# Fitting a helical minibinder to a DUF4361 protein

A surface that mixes aromatic and aliphatic side chains with polar and charged groups poses a double problem: a binder must cover the oily parts while compensating any polar groups that it strips of water. The site considered here, on a DUF4361 domain-containing protein from Bacteroides, was such a surface.

Target sequence: MNINKILYPILLLLVVLSSCDYESPLDKEQYKKTLYLIGASSNLVTKELAYSSEVQEGFITVGVSGSLLIDGNVDVTLESHNSVIDWYNKKFKFLATDIKYQGLATSAFEVPSYTTTLKAGETYARVPFKVKTEGLECDSLYAITFKIASSSAGYEINQKDSALIVSFNLVNKYSGNYIFKALRHELDSNDEIVASTSITIVRTLKATEENAVRFYNEQQAETTANIKKHAVVLKVDAGNNVTISAWEDFDLIDGTCTYNQNSKVFNVDYKYTADGKTYQMVGTFTYQDEDAGSN

Starting 76-residue minibinder: VLEQIELGLQDIDRQLERRDQRDYNAAARAFRSRDGDDDDAFADARDFARNRRRNQQAMMAVRRLKQLVEKLKEQQ

Co-folded model of the target and the binder:
Amino acid sequence: MNINKILYPILLLLVVLSSCDYESPLDKEQYKKTLYLIGASSNLVTKELAYSSEVQEGFITVGVSGSLLIDGNVDVTLESHNSVIDWYNKKFKFLATDIKYQGLATSAFEVPSYTTTLKAGETYARVPFKVKTEGLECDSLYAITFKIASSSAGYEINQKDSALIVSFNLVNKYSGNYIFKALRHELDSNDEIVASTSITIVRTLKATEENAVRFYNEQQAETTANIKKHAVVLKVDAGNNVTISAWEDFDLIDGTCTYNQNSKVFNVDYKYTADGKTYQMVGTFTYQDEDAGSN
Amino acid sequence: VLEQIELGLQDIDRQLERRDQRDYNAAARAFRSRDGDDDDAFADARDFARNRRRNQQAMMAVRRLKQLVEKLKEQQ
Repeated sequence: MNINKILYPILLLLVVLSSCDYESPLDKEQYKKTLYLIGASSNLVTKELAYSSEVQEGFITVGVSGSLLIDGNVDVTLESHNSVIDWYNKKFKFLATDIKYQGLATSAFEVPSYTTTLKAGETYARVPFKVKTEGLECDSLYAITFKIASSSAGYEINQKDSALIVSFNLVNKYSGNYIFKALRHELDSNDEIVASTSITIVRTLKATEENAVRFYNEQQAETTANIKKHAVVLKVDAGNNVTISAWEDFDLIDGTCTYNQNSKVFNVDYKYTADGKTYQMVGTFTYQDEDAGSN
Repeated sequence: VLEQIELGLQDIDRQLERRDQRDYNAAARAFRSRDGDDDDAFADARDFARNRRRNQQAMMAVRRLKQLVEKLKEQQ
């Protein structure tokens, strides 16, 4: 296999990330009033919602274009448009291991009003929604949809920017990206260390319920193929005590974990088997600030 | 080598998704009605859409590279 053939596409990717220049319909000068949904030009947006027994709230935003502000109130009516989810999946979820988006059951969400008012002198209006997150599967991708159907002023609807998929990233207060620093010890039959490996990697602690997170063991790729046998759960109780357990088929022997809520640090010490060998992982998850990831 | 490339692509993917979510949330909060004859709001929406489209193109490129890596691993 020629390494240069692999490296060249990766180098092109780095150039694209730094120099991508693409015009959207919103880059053009617009003199007449047109309606659009913020985020619809990219088809899908993701909102964070908490795993909770309490209903979670969010909104989307309708915009009106043009050089002059509107001089009277305009009612904008939206509708659901779930067929766009199938189109999106076919176009963008092409990896064999991709989990496809599915429409959230109508029993799990509410849009109190599909009509919102753009007030005179304003350019944006919000459409609120509510979601029941308790009991949703952490490995499913749920979405709701909105499409602009009409307005009281008969404004033109920007067809390219009129439909939006809203996907949900289910989180809790322990979930997020962490820097994992650890020593992995290989143990012999007498529990004596025979080899050690230093690990430093960014890990996603994925919310599985209101007070639990799941992470991939070691340096396993965070893919669907690795979930069943390579994932570990940390659950935090009301007293701030942490239990560690296996996700499904991970061969966990035992372990301990502590959590410092002020520093957002988990300390883990757990033993497991893999490939006929026994290991002890001793390490620290340190929460990665979102600002650090952007720089 | 392929495994290291895979981990690197995953890290880039994670960074791009965080940026996309952060930019959308910031834009949704920042877009407000404006007084008078002011077209800055439309220009801001246009800039936001351009930046988001660039980010989505980068995310798509990363996914294509992931697919290539999977095919190369199958050939070994």

All structures and all effects of mutations were computed rather than measured. Every mutation was in the binder, and each variant was compared with its parent sequence, the best design up to that point.

## The binder's two helices

The first variant carried R22S in helix 1. The starting design could not be placed reliably on the target, so the partners of R22 were unknown. With this mutation, engagement was predicted to be impaired. The placement remained uncertain, leaving no contacts to explain the result.

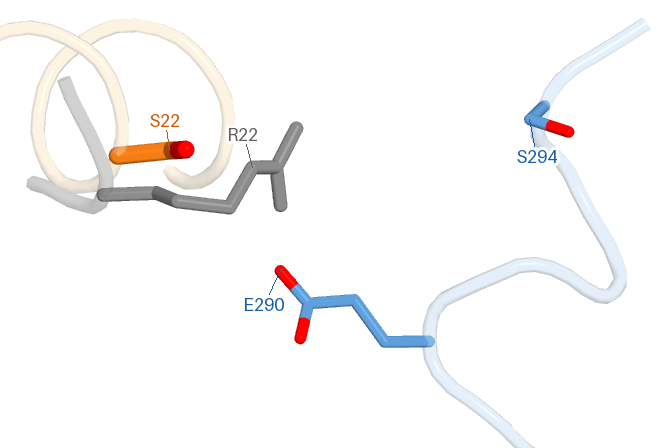
R22S is shown near target E290 and S294, with the old side chain in gray, the new one in orange and target residues in blue. Only one of the repeated predictions is pictured each time, with dashes for its possible hydrogen bonds; some don't hold up in repeat predictions, and the text doesn't count them.

The next variant combined R53Y and Q75F in helix 2, where neither original residue had assignable contacts. The pair was predicted to be affinity-reducing. Again no dependable binding mode emerged, and the effects of the two aromatic substitutions could not be separated.

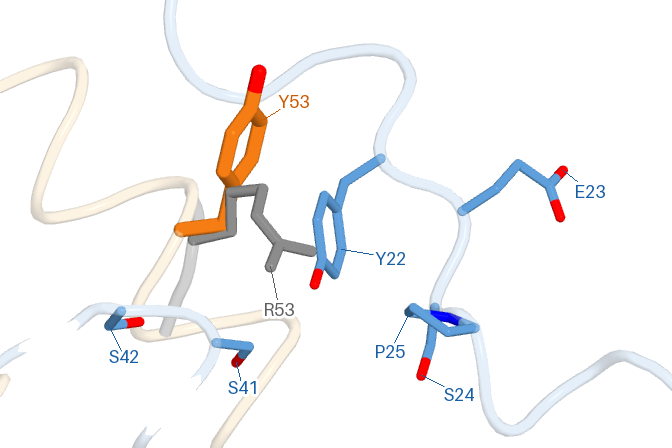
R53Y is shown with target Y22, E23, S24, P25, S41 and S42.

M60L replaced a helix 2 methionine whose partners were likewise unknown. Once it was made, the binder was expected to grip more tightly than the parent sequence, and the mutation was carried forward. The complex now had a defined arrangement, with binder L60 against target F92 and F94. Leucine is branched and less flexible than methionine, and may have settled against these rings at a lower entropic cost.

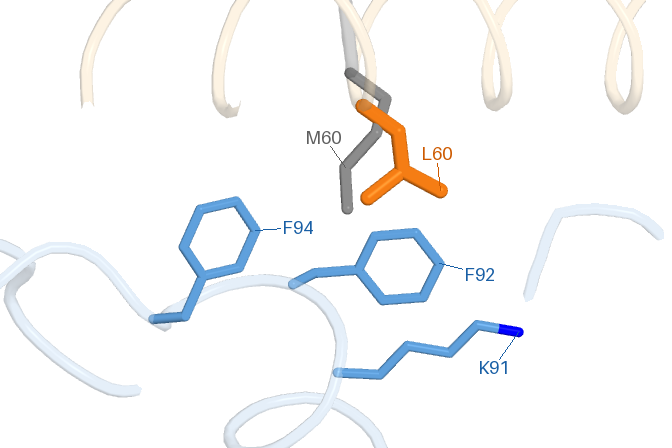
M60L is shown beside target K91, F92 and F94.

## Around target S42 and L44

D20R reversed the charge of a helix 1 residue that only grazed target L44. The modelled engagement was severely impaired. The binder no longer had a reliable position, so the cause could not be traced to particular contacts.

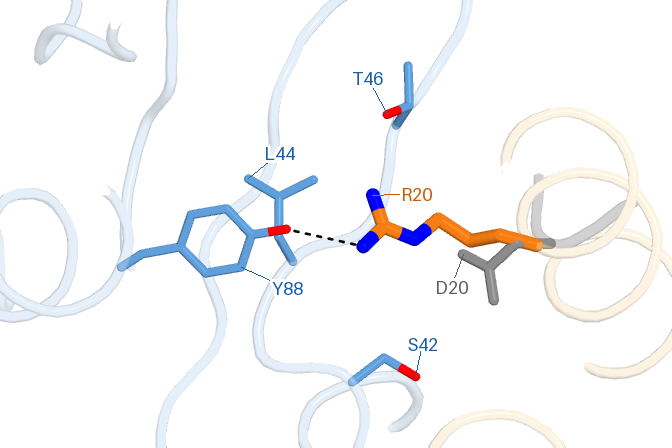
D20R is shown with target S42, L44, T46 and Y88.

D20R was then paired with R52M. In the parent sequence, binder D20 brushed target L44, while binder R52 lay against target S42 and hydrogen-bonded to it and to the L44 backbone. The combination was predicted to be strongly affinity-enhancing, and both mutations were kept. Binder R20 rested on target L44 and hydrogen-bonded to Y88, while binder M52 stayed against target S42. Elsewhere, binder Q21 gained a hydrogen bond to target N169, although binder R14 and A45 lost their packing on target E222 and Y36, respectively.

Comparison with D20R alone showed that R52M made a large difference when R20 was present. Perhaps two arginines so near target L44 had crowded or repelled each other, and neutral methionine relieved the conflict. Whether R20 itself helped remained open, because R52M was never tried alone.

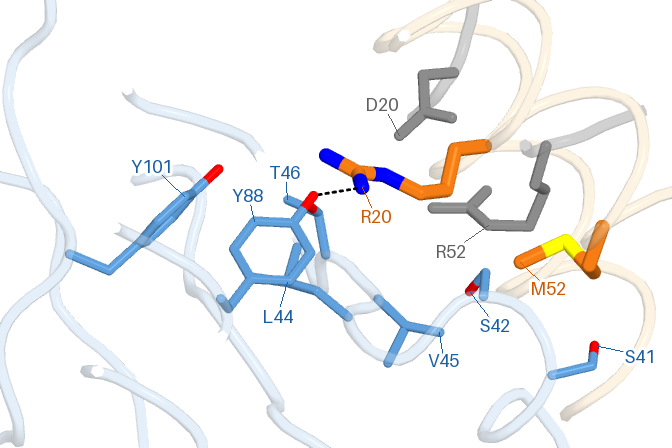
R52M and D20R are shown with target residues including S41, S42, L44 and Y88.

## The target's F94 loop and the surface around V45

R63K altered a helix 2 arginine that lay on target F94, hydrogen-bonded to the F92 backbone and formed a salt bridge with D98, close to the like-charged target K93. With lysine there, the computed grip was looser than that of the parent sequence. Binder K63 kept the salt bridge and touched target F94, L95 and D98, but the backbone hydrogen bond disappeared, as did the contact of binder K66 with target L95. Positive charge alone seemed insufficient, plausibly because arginine's broad guanidinium group can reach several acceptors at once.

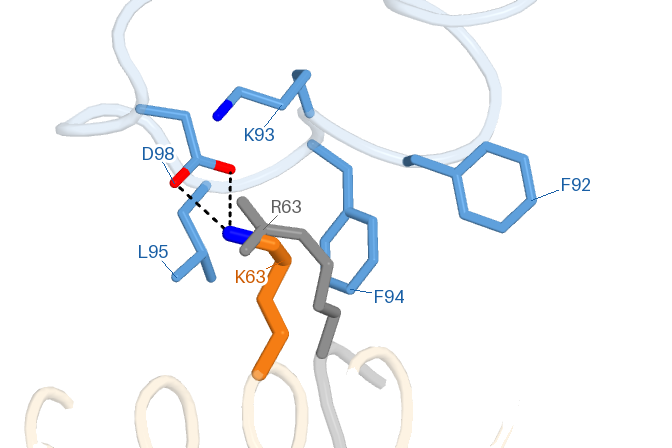
R63K is shown against target F92, K93, F94, L95 and D98.

Y24M removed a helix 1 ring that spanned target I38, G39, V45 and K47. On taking this mutation, the binder was predicted to engage far less well. Binder M24 retained only target V45. The hydrogen bonds from binder R20 to target Y88 and from binder Q21 to target E48 were also lost, and new contacts elsewhere evidently did not compensate. The flat ring probably both covered this patch and held its neighbours in register.

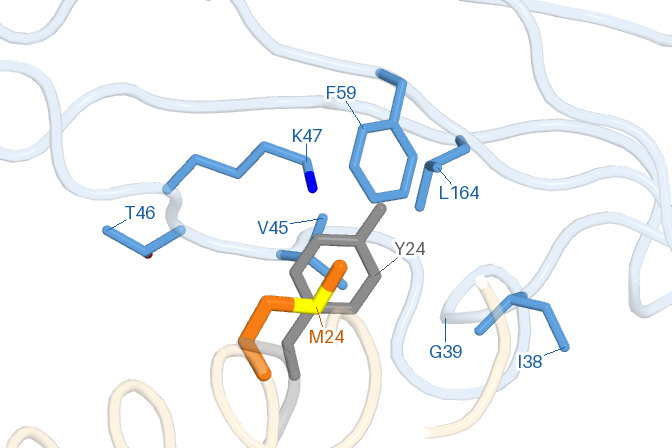
Y24M is shown with target residues including I38, G39, V45 and K47.

Another variant replaced the same tyrosine through Y24E and added D37S, at a loop position with no persistent target contact. Together they were computed to be strongly affinity-reducing. Binder E24 touched target V45 and hydrogen-bonded to the T46 backbone, but no longer reached I38, G39 or K47, while binder S37 remained unengaged. Loss of the ring was the likelier cause, given Y24M, although this variant did not isolate it.

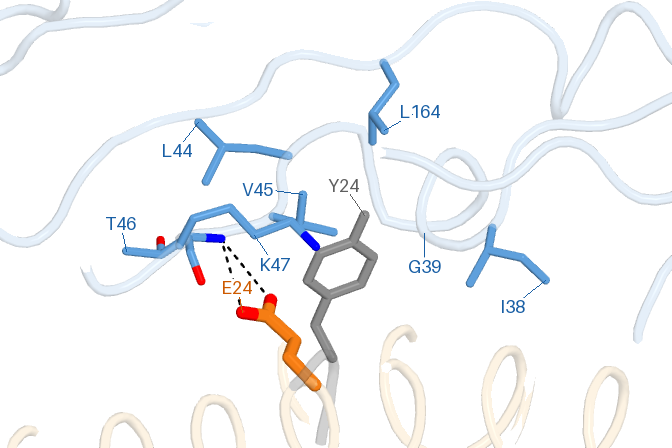
Y24E is shown with target residues including I38, V45, T46 and K47.

F31Y and R63I came together. Binder F31, in the loop, had rested on target I38 and Y124, and binder R63 had engaged target F92, F94 and D98. Once both were changed, the binder was expected to hold far more loosely than the parent sequence. Binder Y31 kept the same partners, whereas I63 lay against target F92 and F94 without the hydrogen bond or salt bridge. The binder shifted, and its Y24 slipped off target I38 and G39. Losing arginine's polar bonds may have allowed this movement, but the added hydroxyl at position 31 could also have contributed.

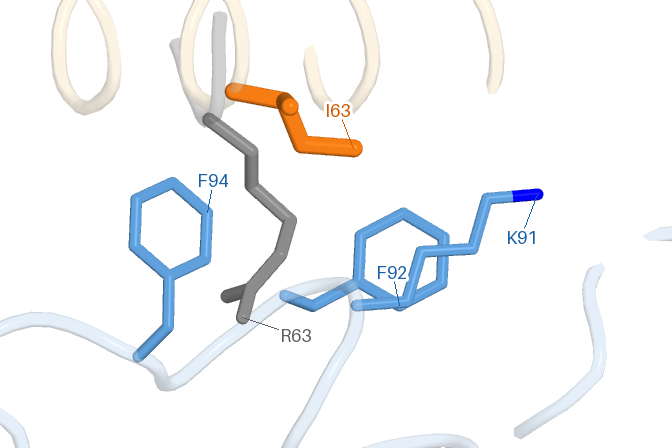
R63I is shown near target K91, F92 and F94, with the old binder laid onto the new pose.

## The rim of helix 1 and the face of helix 2

R19T shortened a helix 1 side chain that made only glancing contact with target N295. Engagement was predicted to be roughly preserved, and the parent sequence was retained. Binder T19 had no consistent partner, suggesting that the original contact had contributed little.

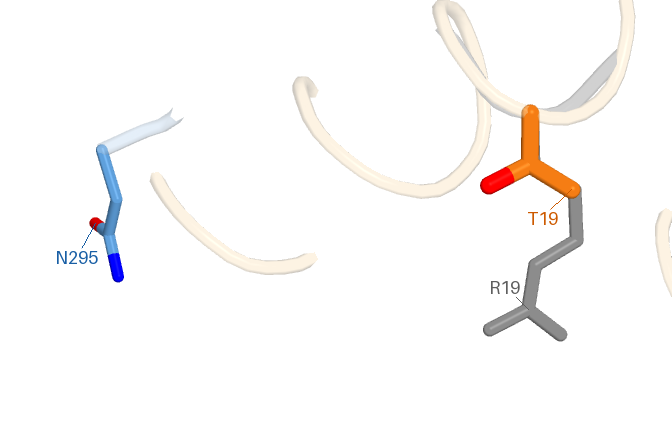
R19T is shown beside target N295.

M52T exchanged the methionine lying against target S42 for a short, polar residue. The prediction classed it as strongly affinity-reducing. Binder T52 still touched target S42, but binder Q21 lost its bond to target N169, and binder A28 lost its contacts with target F59 and R126. The local contact did not explain so large an effect. Threonine's shorter reach or poorer helix propensity may have changed how the binder sat.

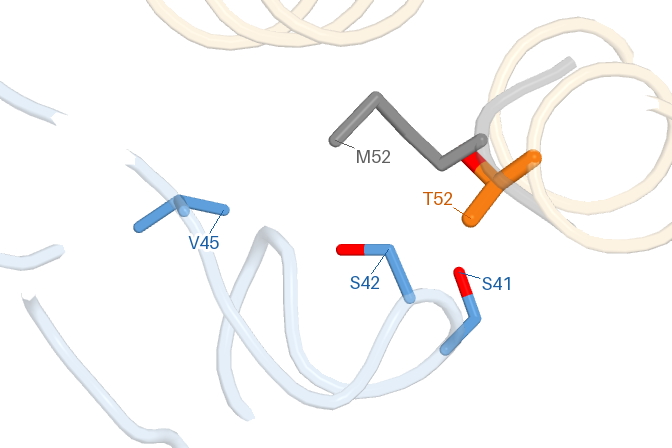
M52T is shown with target S41, S42 and V45.

R63P replaced the arginine that joined helix 2 to target F92, F94 and D98. After this mutation, the modelled grip was far looser than that of the parent sequence. No trustworthy placement remained. Proline cannot reproduce arginine's polar bonds and lacks the backbone NH used within a helix, so it may have damaged both the contact and its support.

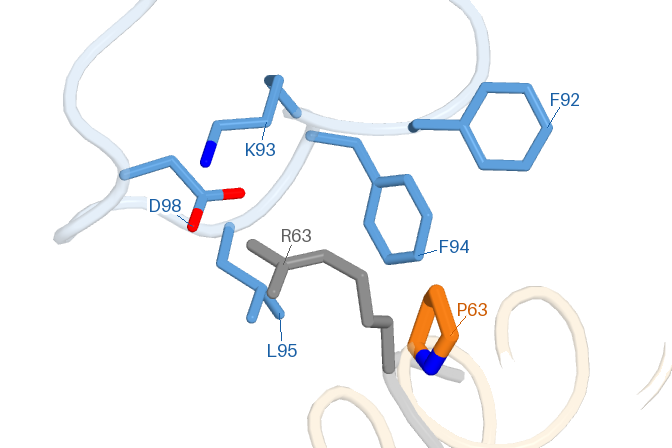
R63P is shown near target F92, K93, F94, L95 and D98, with the variant laid onto the earlier design's pose.

R50M and R63Y changed two helix 2 arginines, the former without a lasting partner and the latter bonded to target F92 and D98. With both mutations, engagement was expected to be greatly impaired. The binding mode became uncertain, so no new contacts could be assigned. The result fitted the other replacements of R63, though an effect of R50M could not be excluded.

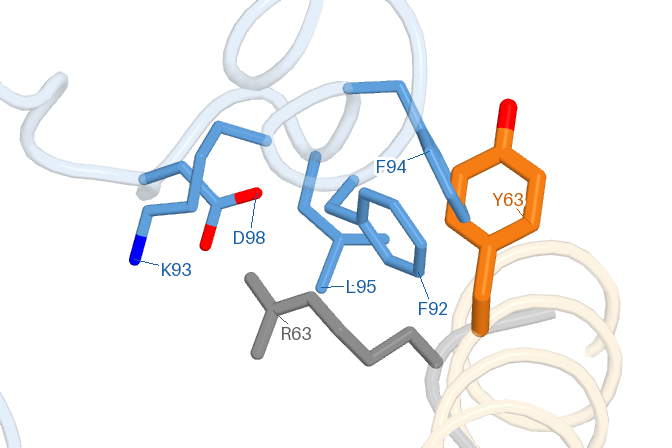
R63Y is shown near target F92, K93, F94, L95 and D98, with the variant superimposed on the earlier design's pose.

## The surface around target I38

A49M and A58S replaced two helix 2 alanines. Binder A49 had hydrogen-bonded through its backbone to target S41, while binder A58 had no regular partner. The pair was predicted to be affinity-enhancing and entered the parent sequence. Binder M49 kept the backbone bond and extended across target I38, G39, A40, S41 and D161. Binder R14 also gained packing and a hydrogen bond at target E222. Since binder S58 remained unengaged, methionine filling unused space was the more plausible explanation, but neither mutation was tested alone.

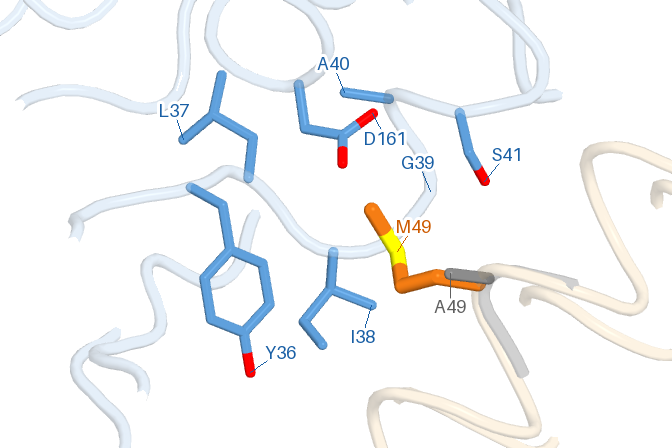
A49M is shown with target Y36 through S41 and D161.

Q21D was combined with F31L. Binder Q21 had touched target T46 and hydrogen-bonded to E48 and N169, while binder F31 covered target I38 and Y124. Once these mutations were made, the binder was predicted to grip more loosely than the parent sequence. Binder D21 touched target T46 and bonded to its backbone instead, and binder L31 kept the ring's partners. The binder shifted, losing the bond from its R20 to target Y88. Aspartate may have been too short, or repelled by target E48, although the smaller leucine could have shared responsibility.

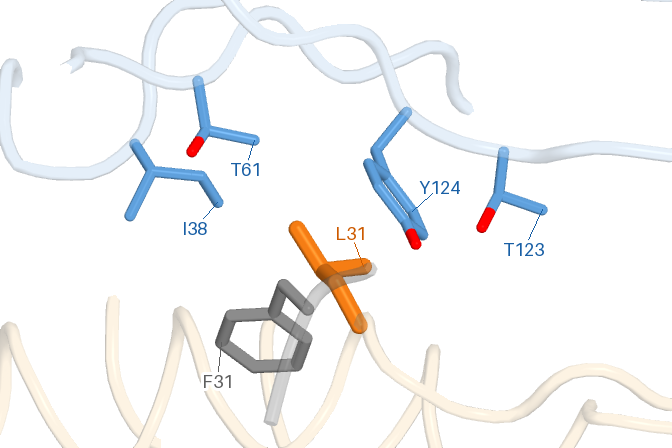
F31L is shown with target I38, T61, T123 and Y124.

## The assembled interface

The best design carried D20R, A49M, R52M, A58S and M60L. It had a confidently modelled interface and was predicted to bind far better than the starting design.

Final sequence: VLEQIELGLQDIDRQLERRRQRDYNAAARAFRSRDGDDDDAFADARDFMRNMRRNQQSMLAVRRLKQLVEKLKEQQ

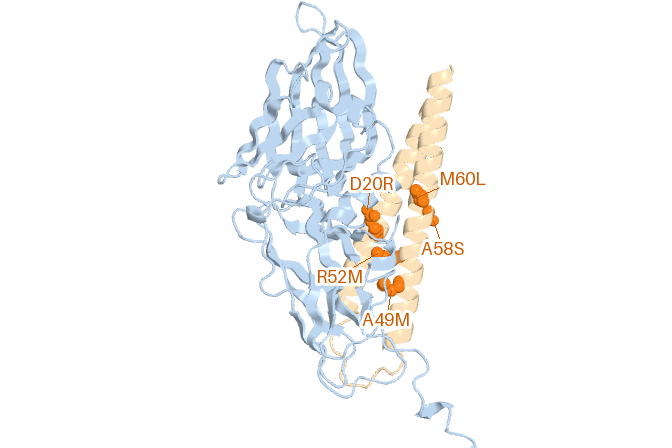
The whole final complex is shown with the target in pale blue, the binder in pale orange and the side chains that differ from the start as orange spheres.

On helix 2, the predictions favored leucine at binder position 60 against target F92, and arginine at 63 to bridge the target's F92 backbone and D98. They also favored long, uncharged side chains near target I38 through S42: methionine at binder position 52 and, on the evidence of a paired change, at 49. On helix 1, they favored tyrosine at 24 over target I38, G39 and V45, and probably glutamine at 21 to reach target E48 and N169. Arginine at binder position 20 was favored only alongside M52, and neither variant that replaced the loop's F31 improved on its parent.

The predictions argued against arginines at both 20 and 52, threonine at 52, removal of the ring at 24, and replacement of R63, even by another positively charged residue.